Side-chain swaps in a nanobody against a bacterial transcriptional regulator

The starting design is a nanobody modelled against a transcriptional regulator from the Bacteroidota/Chlorobiota group, with its CDR2 and CDR3 loops making most of the contacts. All structures and binding verdicts here come from computation rather than experiment.

Target, possibly one domain of the protein: MKRLDAHELQKATRRAWDEFSGTQQELADLLELDRSVISRAIRSAGRKHAAVQARVISYVREVPVERRSTYMGRQVSHEWIIDP

Starting nanobody: QVQLVESGGGSVQAGGSLRLSCAASGSDVSLNIMGWYRQAPGKQRELVAAILRSGNTVYADFVKGRFTISRDNAKNTVYLQMNSLKPEDTAVYYCKAIKLYYGVSVSDVHYWGQGTQVTVSS

Predicted complex (target, then binder):
């Protein structure tokens, strides 16, 4: 079971987008998001995009995406698992 | 757990009409993104229509005004009115629900019905 960091999650989002047969506006409508939010999630890595990225991957691939968080004092790190 | 039961499929001559129903349980249809998809033999499953939680609708290009998705919240049921049917509309039609956020997942949860056959004869 592969744990993805934020950069790998963005790459997985791009791959899922490449597999989607509709338009970006159609995907945005189906997820009830603004198209610009989808566009940024496809292009950019970062924790602020991860929730949208998980929804895109999950919609296209029809599998859940989970976040796993590790806390060390005040520091937190996140990893994502596609189809856990 | 959301359950979806489709009905209303069958055989019809080209130019005819059918109304598909999707009765939902385990969640209100108004809280989900609800949709109809279809799969013809040898083809990939494709979107036909969706109705968003807002009530706004989305249609695939091939629908071209022939189909209408609607929602009856009191009956917890989603419909697909299919008019001017063509032989190329022959497929198994599936109801889909997308429930936003489910448990520990950071993604939405997708539920499918069992499908109902639509056959359009020339």
């Amino acid at each position: 079971m592969k744990r993805l960091d934020a950069h790998e999650l963005q790459k997985a989002t791009r791959r899922a987008w490449d597999e989607f047969s509709g338009t970006q506006q159609e995907l945005a409508d189906l997820l009830e998001l603004d198209r610009s939010v989808i566009s940024r999630a496809i292009r950019s890595a970062g924790r602020k995009h991860a929730a949208v990225q998980a929804r895109v991957i999950s919609y296209v691939r029809e599998v859940p995406v989970e976040r796993r968080s590790t806390y060390m004092g005040r520091q937190v790190s996140h990893e994502w698992i596609i189809d856990p | 757990q959301v359950q979806l039961v489709e009905s209303g499929g069958g055989s019809v001559q080209a130019g005819g009409s059918l109304r598909l129903s999707c009765a939902a349980s385990g969640s209100d249809v108004s809280l989900n993104i609800m949709g109809w998809y279809r799969q013809a033999p040898g083809k990939q499953r494709e979107l036909v229509a969706a109705i968003l939680r807002s009530g706004n609708t989305v249609y695939a290009d091939f629908v071209k005004g022939r189909f209408t998705i609607s929602r009856d919240n009191a009956k917890n049921t989603v419909y697909l009115q299919m008019n001017s049917l063509k032989p190329e509309d022959t497929a198994v039609y599936y109801c889909k629900a997308i429930k936003l956020y489910y448990g520990v997942s950071v993604s939405d949860v997708h539920y499918w019905g069992q499908g109902t056959q639509v056959t359009v004869s020339s």

Numbering runs sequentially along each chain, without an antibody scheme. In CDR2, Leu52 and Arg53 meet the target around its loop residue Glu32. In CDR3, Val106 pairs backbone to backbone with the target's strand at Val65, while Asp108 forms a salt bridge with Arg55 on a target helix. Each variant is built from the best design so far, called the reference, and compared with it. Swaps are always in the nanobody.

Problem. Leu52 in CDR2 rests against the target's Asp29 and Glu32. Would you keep the L52Y variant or drop it?

Solution. Drop it; predicted binding suffers badly. The model cannot place this variant on the target with confidence, so there are no contacts to interpret. The aromatic ring may simply be too large for the site.

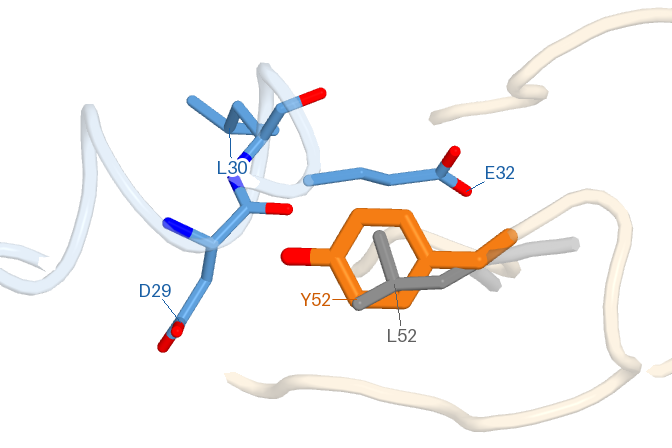
The L52Y swap beside target Asp29, Leu30 and Glu32, with the old side chain in gray, the new one in orange and target residues in blue. Each close-up shows one of several predicted models, with close polar atoms joined by dashes; the description keeps to bonds found in a majority of the models.

Problem. Leu52 touches the target's Asp29 and Glu32, and Ile98 in CDR3 touches the target's Tyr59. Is L52V/I98V predicted to bind better than the reference, worse, or the same?

Solution. Better, and it becomes the reference. Val52 lies against target Leu30 and Glu32, Val98 still touches target Tyr59, and the nanobody's Ile33 moves from Glu32 to Leu30. Shorter side chains may let the hydrophobic surfaces settle together, though neither swap can be credited alone.

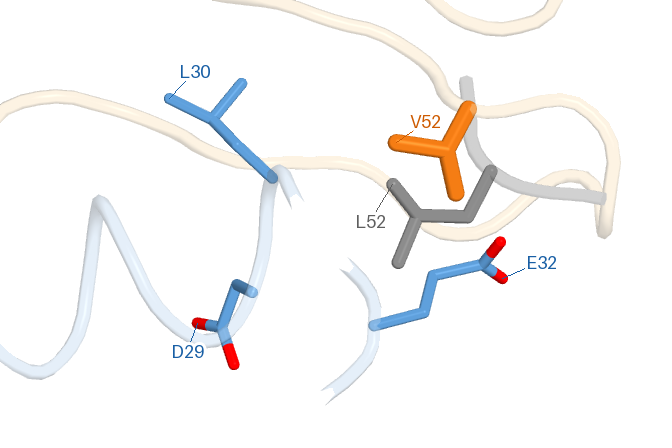
The L52V swap with target Asp29, Leu30 and Glu32.

Problem. Ala50 in CDR2 only grazes the target's Leu30. Val106 in CDR3 contacts target Ala54, Arg55 and Ser58 and pairs with the backbone of Val65. Would replacing the reference with A50I/V106Y improve modelled binding?

Solution. No, it is a setback. Ile50 rests on Leu30 and Tyr106 reaches target Ala51, but the nanobody's Tyr37 and Gln44 lose their hydrogen bonds to the target. The added bulk may displace the framework, and either swap could be responsible.

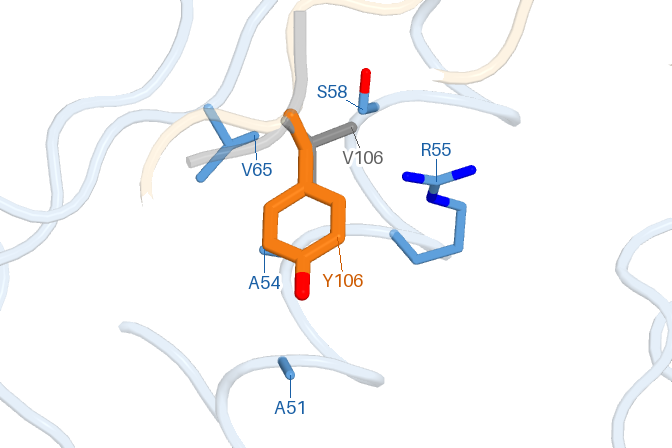
The V106Y swap with target Ala51, Ala54, Arg55, Ser58 and Val65.

Problem. Ser105 in CDR3 touches the target's Glu66 and hydrogen-bonds to the backbone of its Arg67. Is S105W expected to bind less well than the reference?

Solution. Yes, less well. Trp105 keeps the Glu66 contact but loses the hydrogen bond, and neighbouring Val104 leaves Arg67. A small hydroxyl probably suits this strand's exposed backbone better than a large ring does.

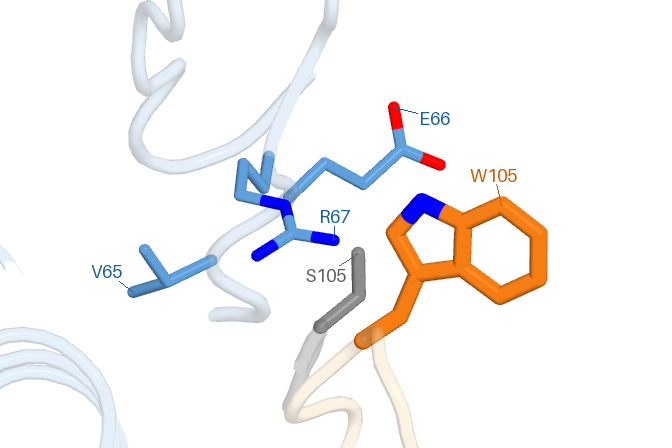
The S105W swap with target Val65, Glu66 and Arg67.

Problem. Asp108 in CDR3 forms a salt bridge with the target's Arg55. Would you keep D108Q or drop it?

Solution. Keep it; predicted binding improves, making this the reference. The nanobody shifts, and Gln108 lies against target Glu62 and hydrogen-bonds to its backbone. The nanobody's Asn56 gains a bond to the backbone of target Asp29, and its Tyr102 gains one to Arg55, while Tyr37 and Gln44 lose theirs. A neutral amide can approach an acidic residue without repulsion, which may allow a fit worth more than the salt bridge.

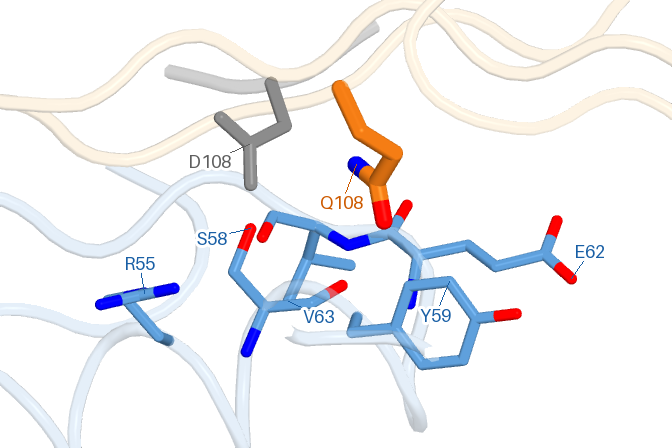
The D108Q swap with target Arg55, Ser58, Tyr59, Glu62 and Val63.

Problem. Val52 in CDR2 sits against the target's Leu30 and Glu32. Is V52I better, worse or the same for predicted binding?

Solution. Much worse. Ile52 touches the same two residues, but the nanobody's Asn56 loses its hold on Asp29, and Val104 loses its backbone bond to Arg67. New contacts elsewhere do not compensate. One extra carbon seems enough to unsettle a snug fit.

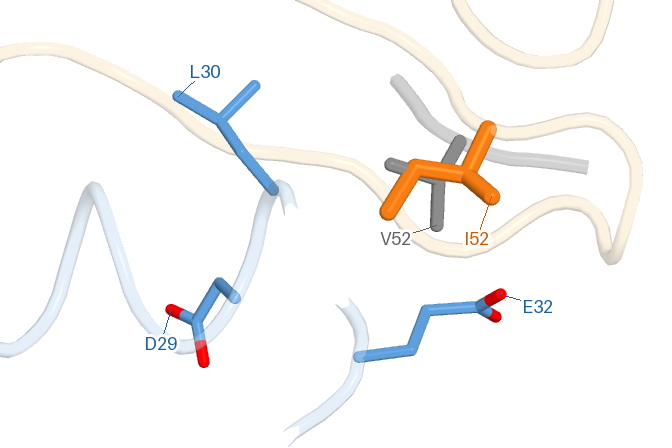
The V52I swap with target Asp29, Leu30 and Glu32.

Problem. Val104 in CDR3 touches the target's Arg67, and their backbones share a hydrogen bond. Would moving to V104I improve modelled binding?

Solution. No, it is a step back. Ile104 still touches Arg67, but that bond disappears, as does the one from the nanobody's Val106 backbone to target Ser58. The larger side chain may nudge the loop out of alignment.

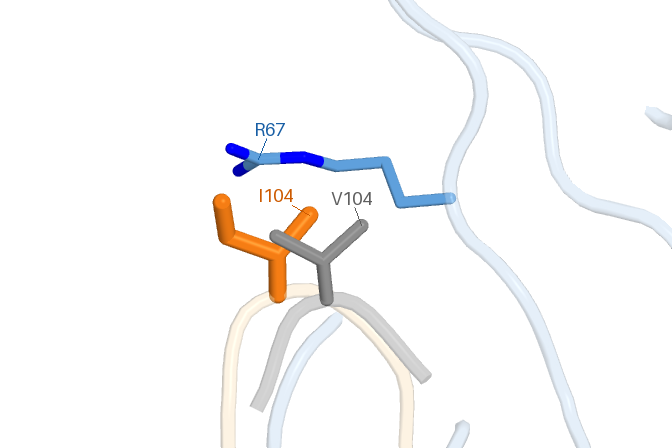
The V104I swap with target Arg67.

Problem. The nanobody has its own Tyr59, in CDR2, which only brushes the target's Glu26. Is Y59F predicted to bind less well than the reference?

Solution. No, about as well, and the reference stays. Phe59 is just as marginal to the interface, so the lost hydroxyl apparently contributes little.

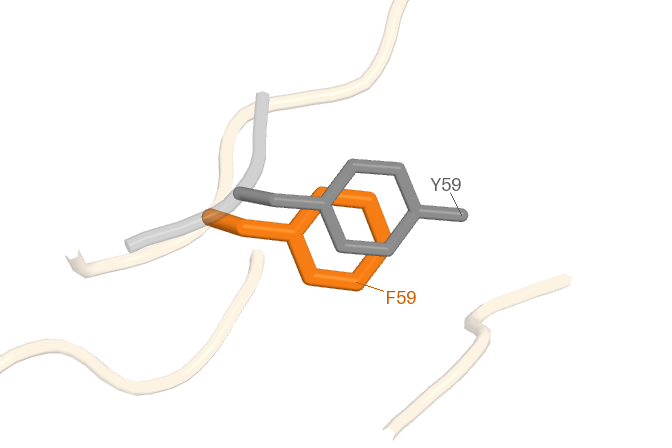
The Y59F swap, with no target residue near enough to draw.

Problem. The same nanobody Tyr59, with its faint contact to target Glu26, now becomes leucine. Would you keep Y59L or drop it?

Solution. Either way; predicted binding hardly shifts, so the reference is retained. Leu59 also just skims Glu26, suggesting that the ring is dispensable too.

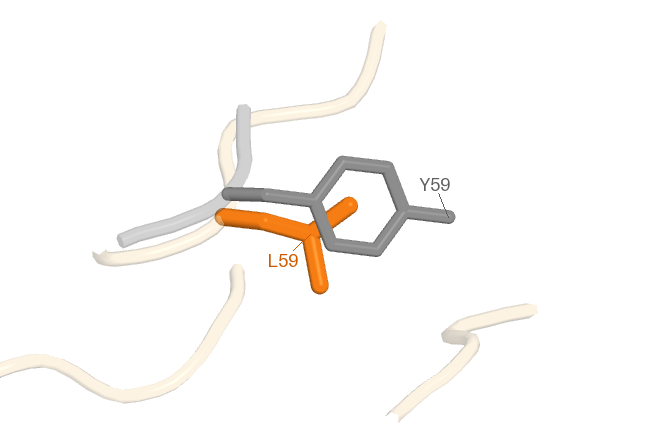
The Y59L swap, with no target residue within drawing range.

Problem. Val106 in CDR3 nestles against the target's Ala54, Arg55 and Ser58, with backbone hydrogen bonds to Ser58 and Val65. Is V106I computed to bind better, worse or the same?

Solution. Far worse. Ile106 keeps Ala54, Arg55 and the Val65 pairing but loses Ser58, and the nanobody's Gln108 moves from Glu62 toward target Arg55 and Tyr59. There is probably little spare room between the target's helix and strand.

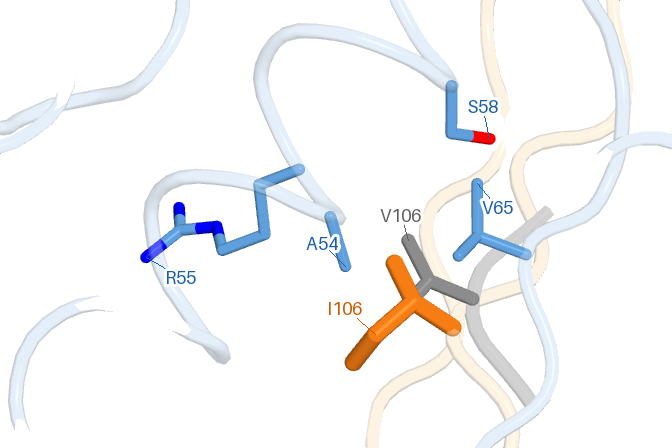
The V106I swap with target Ala54, Arg55, Ser58 and Val65.

Problem. Val106, with those same contacts to the target's helix and strand, now becomes alanine. Would adopting V106A improve predicted binding?

Solution. Yes, an improvement, and it becomes the reference. Ala106 also keeps Ala54, Arg55 and Val65 and loses Ser58, so losing Ser58 is unlikely to explain isoleucine's result by itself. The nanobody's Ser105 regains Glu66 and its bond to the Arg67 backbone, although Tyr102 and Val104 each lose a hydrogen bond. A methyl group plausibly lets the loop seat more comfortably.

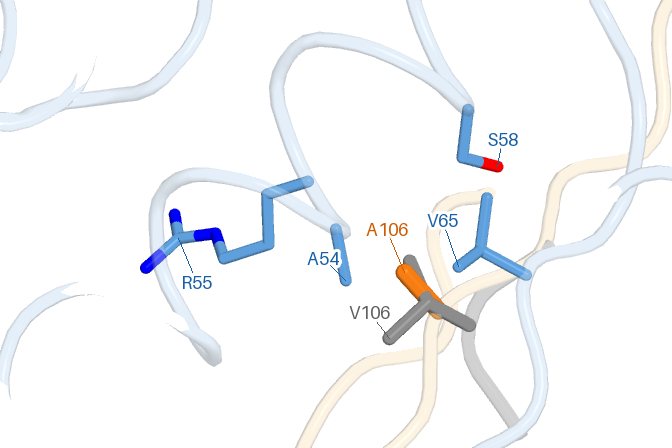
The V106A swap with target Ala54, Arg55, Ser58 and Val65.

Problem. Asn56 in CDR2 touches the target's Asp29 and hydrogen-bonds to its backbone. Does N56L bind less well than the reference in the model?

Solution. Yes, much less well. Leu56 still touches Asp29, but its side chain cannot form a hydrogen bond. Since the two residues are similar in size, the missing amide is the likely cause.

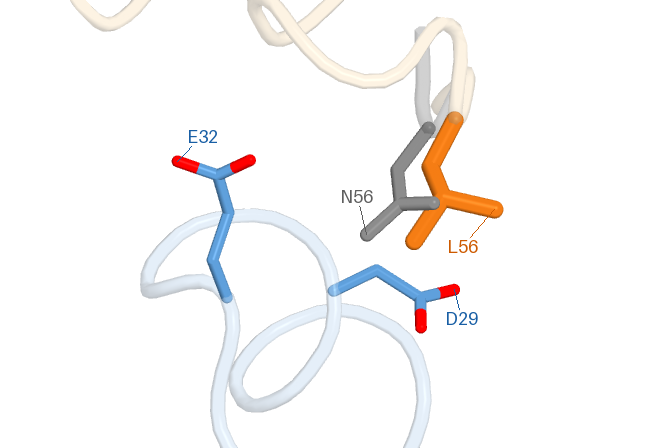
The N56L swap with target Asp29 and Glu32.

Problem. Ile33 in CDR1 contacts both Leu30 and Tyr59 of the target. Would you keep I33L or drop it?

Solution. Drop it; predicted binding falls sharply. Leu33 touches the same pair, so its own contacts do not explain the loss. The nanobody's Asn56 does lose its bond to Asp29, hinting that isoleucine's branching helps position CDR2.

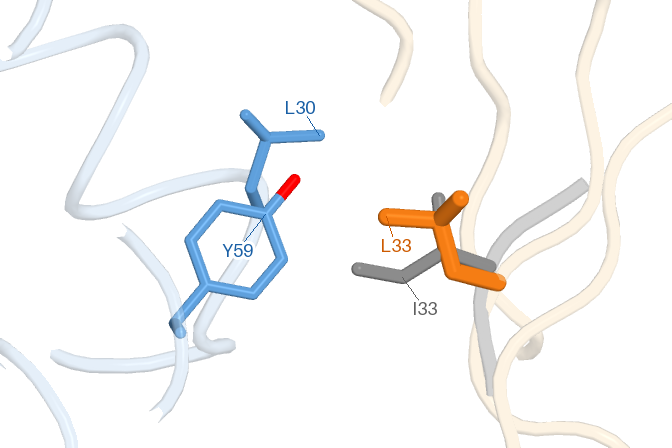
The I33L swap with target Leu30 and Tyr59.

Problem. Val52 in CDR2 meets the target's Leu30 and Glu32, and Ser107 in CDR3 meets its Pro64. Is V52T/S107Q better, worse or the same for expected binding?

Solution. Much worse. Both positions keep their partners, and Thr52 even adds a hydrogen bond to Glu32, so the contacts offer no clear explanation. A hydroxyl beside Leu30 could be costly, as could a longer side chain at Pro64, but this variant cannot separate the two.

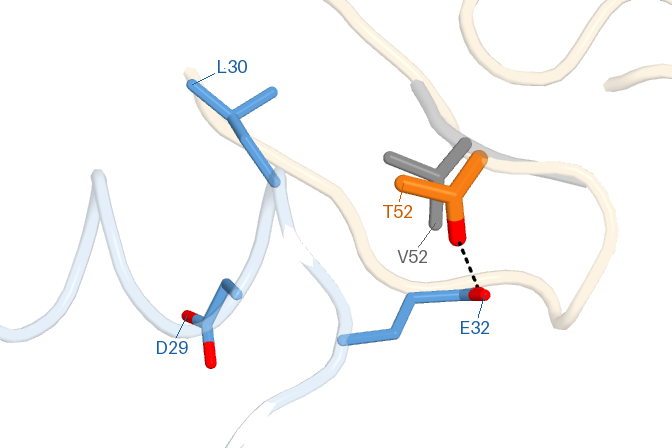
The V52T swap with target Asp29, Leu30 and Glu32.

Problem. Val58 in CDR2 leans on the target's Glu26 and Leu30. Would replacing the reference with V58T improve predicted binding?

Solution. No, it is a large setback. Thr58 holds no lasting contact. The nanobody also loses hydrogen bonds from Ser54 to target Glu32 and from Asn56 to Asp29, plus the salt bridge from Lys96 to Glu62. Threonine is shaped much like valine, which points to a need for a nonpolar surface here.

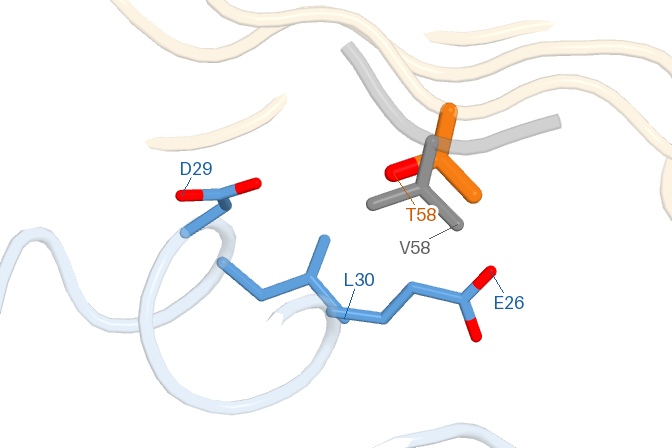
The V58T swap with target Glu26, Asp29 and Leu30.

Problem. His110 in CDR3 rests against the target's Glu62. Is H110N predicted to bind less well than the reference?

Solution. No, it binds better in the model and becomes the reference. Asn110 hydrogen-bonds to Glu62, the nanobody's Ser107 gains a backbone bond to target Ser58, and Gln108 comes against target Tyr59. The compact amide probably reaches the carboxylate at a better angle while letting the loop draw closer.

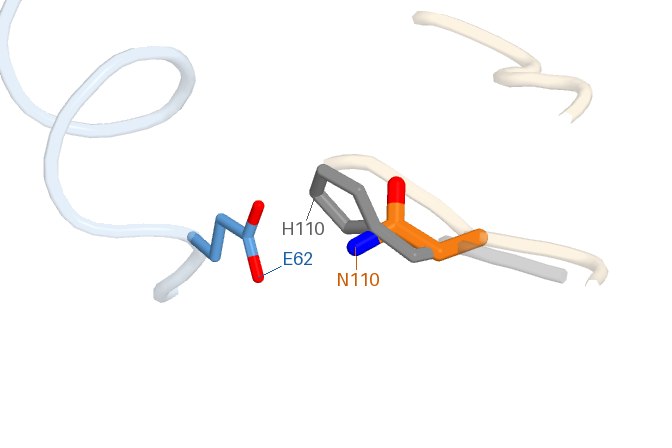
The H110N swap with target Glu62.

The best design overall carries L52V/I98V/V106A/D108Q/H110N. It is predicted to bind far better than the start, and its interface is modelled with confidence.

Final nanobody: QVQLVESGGGSVQAGGSLRLSCAASGSDVSLNIMGWYRQAPGKQRELVAAIVRSGNTVYADFVKGRFTISRDNAKNTVYLQMNSLKPEDTAVYYCKAVKLYYGVSASQVNYWGQGTQVTVSS

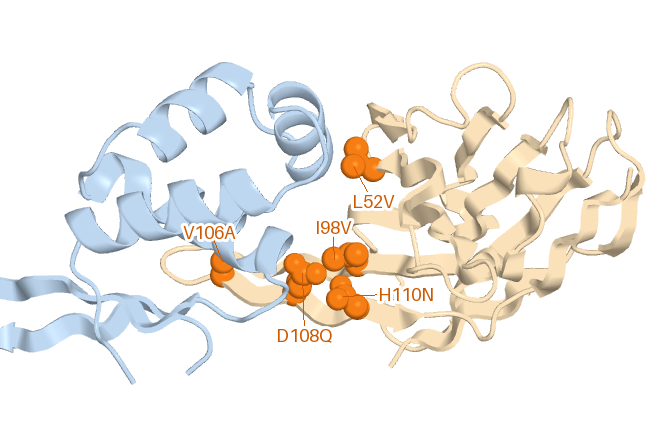
The whole final complex, with the target in pale blue, the nanobody in pale orange and the side chains that differ from the start as orange spheres.

Around the target's Leu30, the predictions favor closely fitted hydrophobic side chains: the nanobody's Ile33, Val52 and Val58. At the polar rim of that patch, they favor Asn56 bonding to the target's Asp29 backbone, with Ser54 bonding to Glu32. The nanobody's position 59 accepts tyrosine, phenylalanine or leucine alike.

Along the target's Val65 to Arg67 strand, they favor compact CDR3 residues: Val104, Ser105 with its hydroxyl, and Ala106 tucked against target Ala54 and Arg55. Near the target's Glu62, they favor the neutral amides Gln108 and Asn110, alongside the salt bridge from Lys96.

The models argue against anything larger than valine at nanobody positions 52, 104 and 106, a bulky ring at 105, leucine at 33 or 56, and a polar side chain at 58. Throughout, they favor a close fit and well-placed hydrogen bonds over added bulk.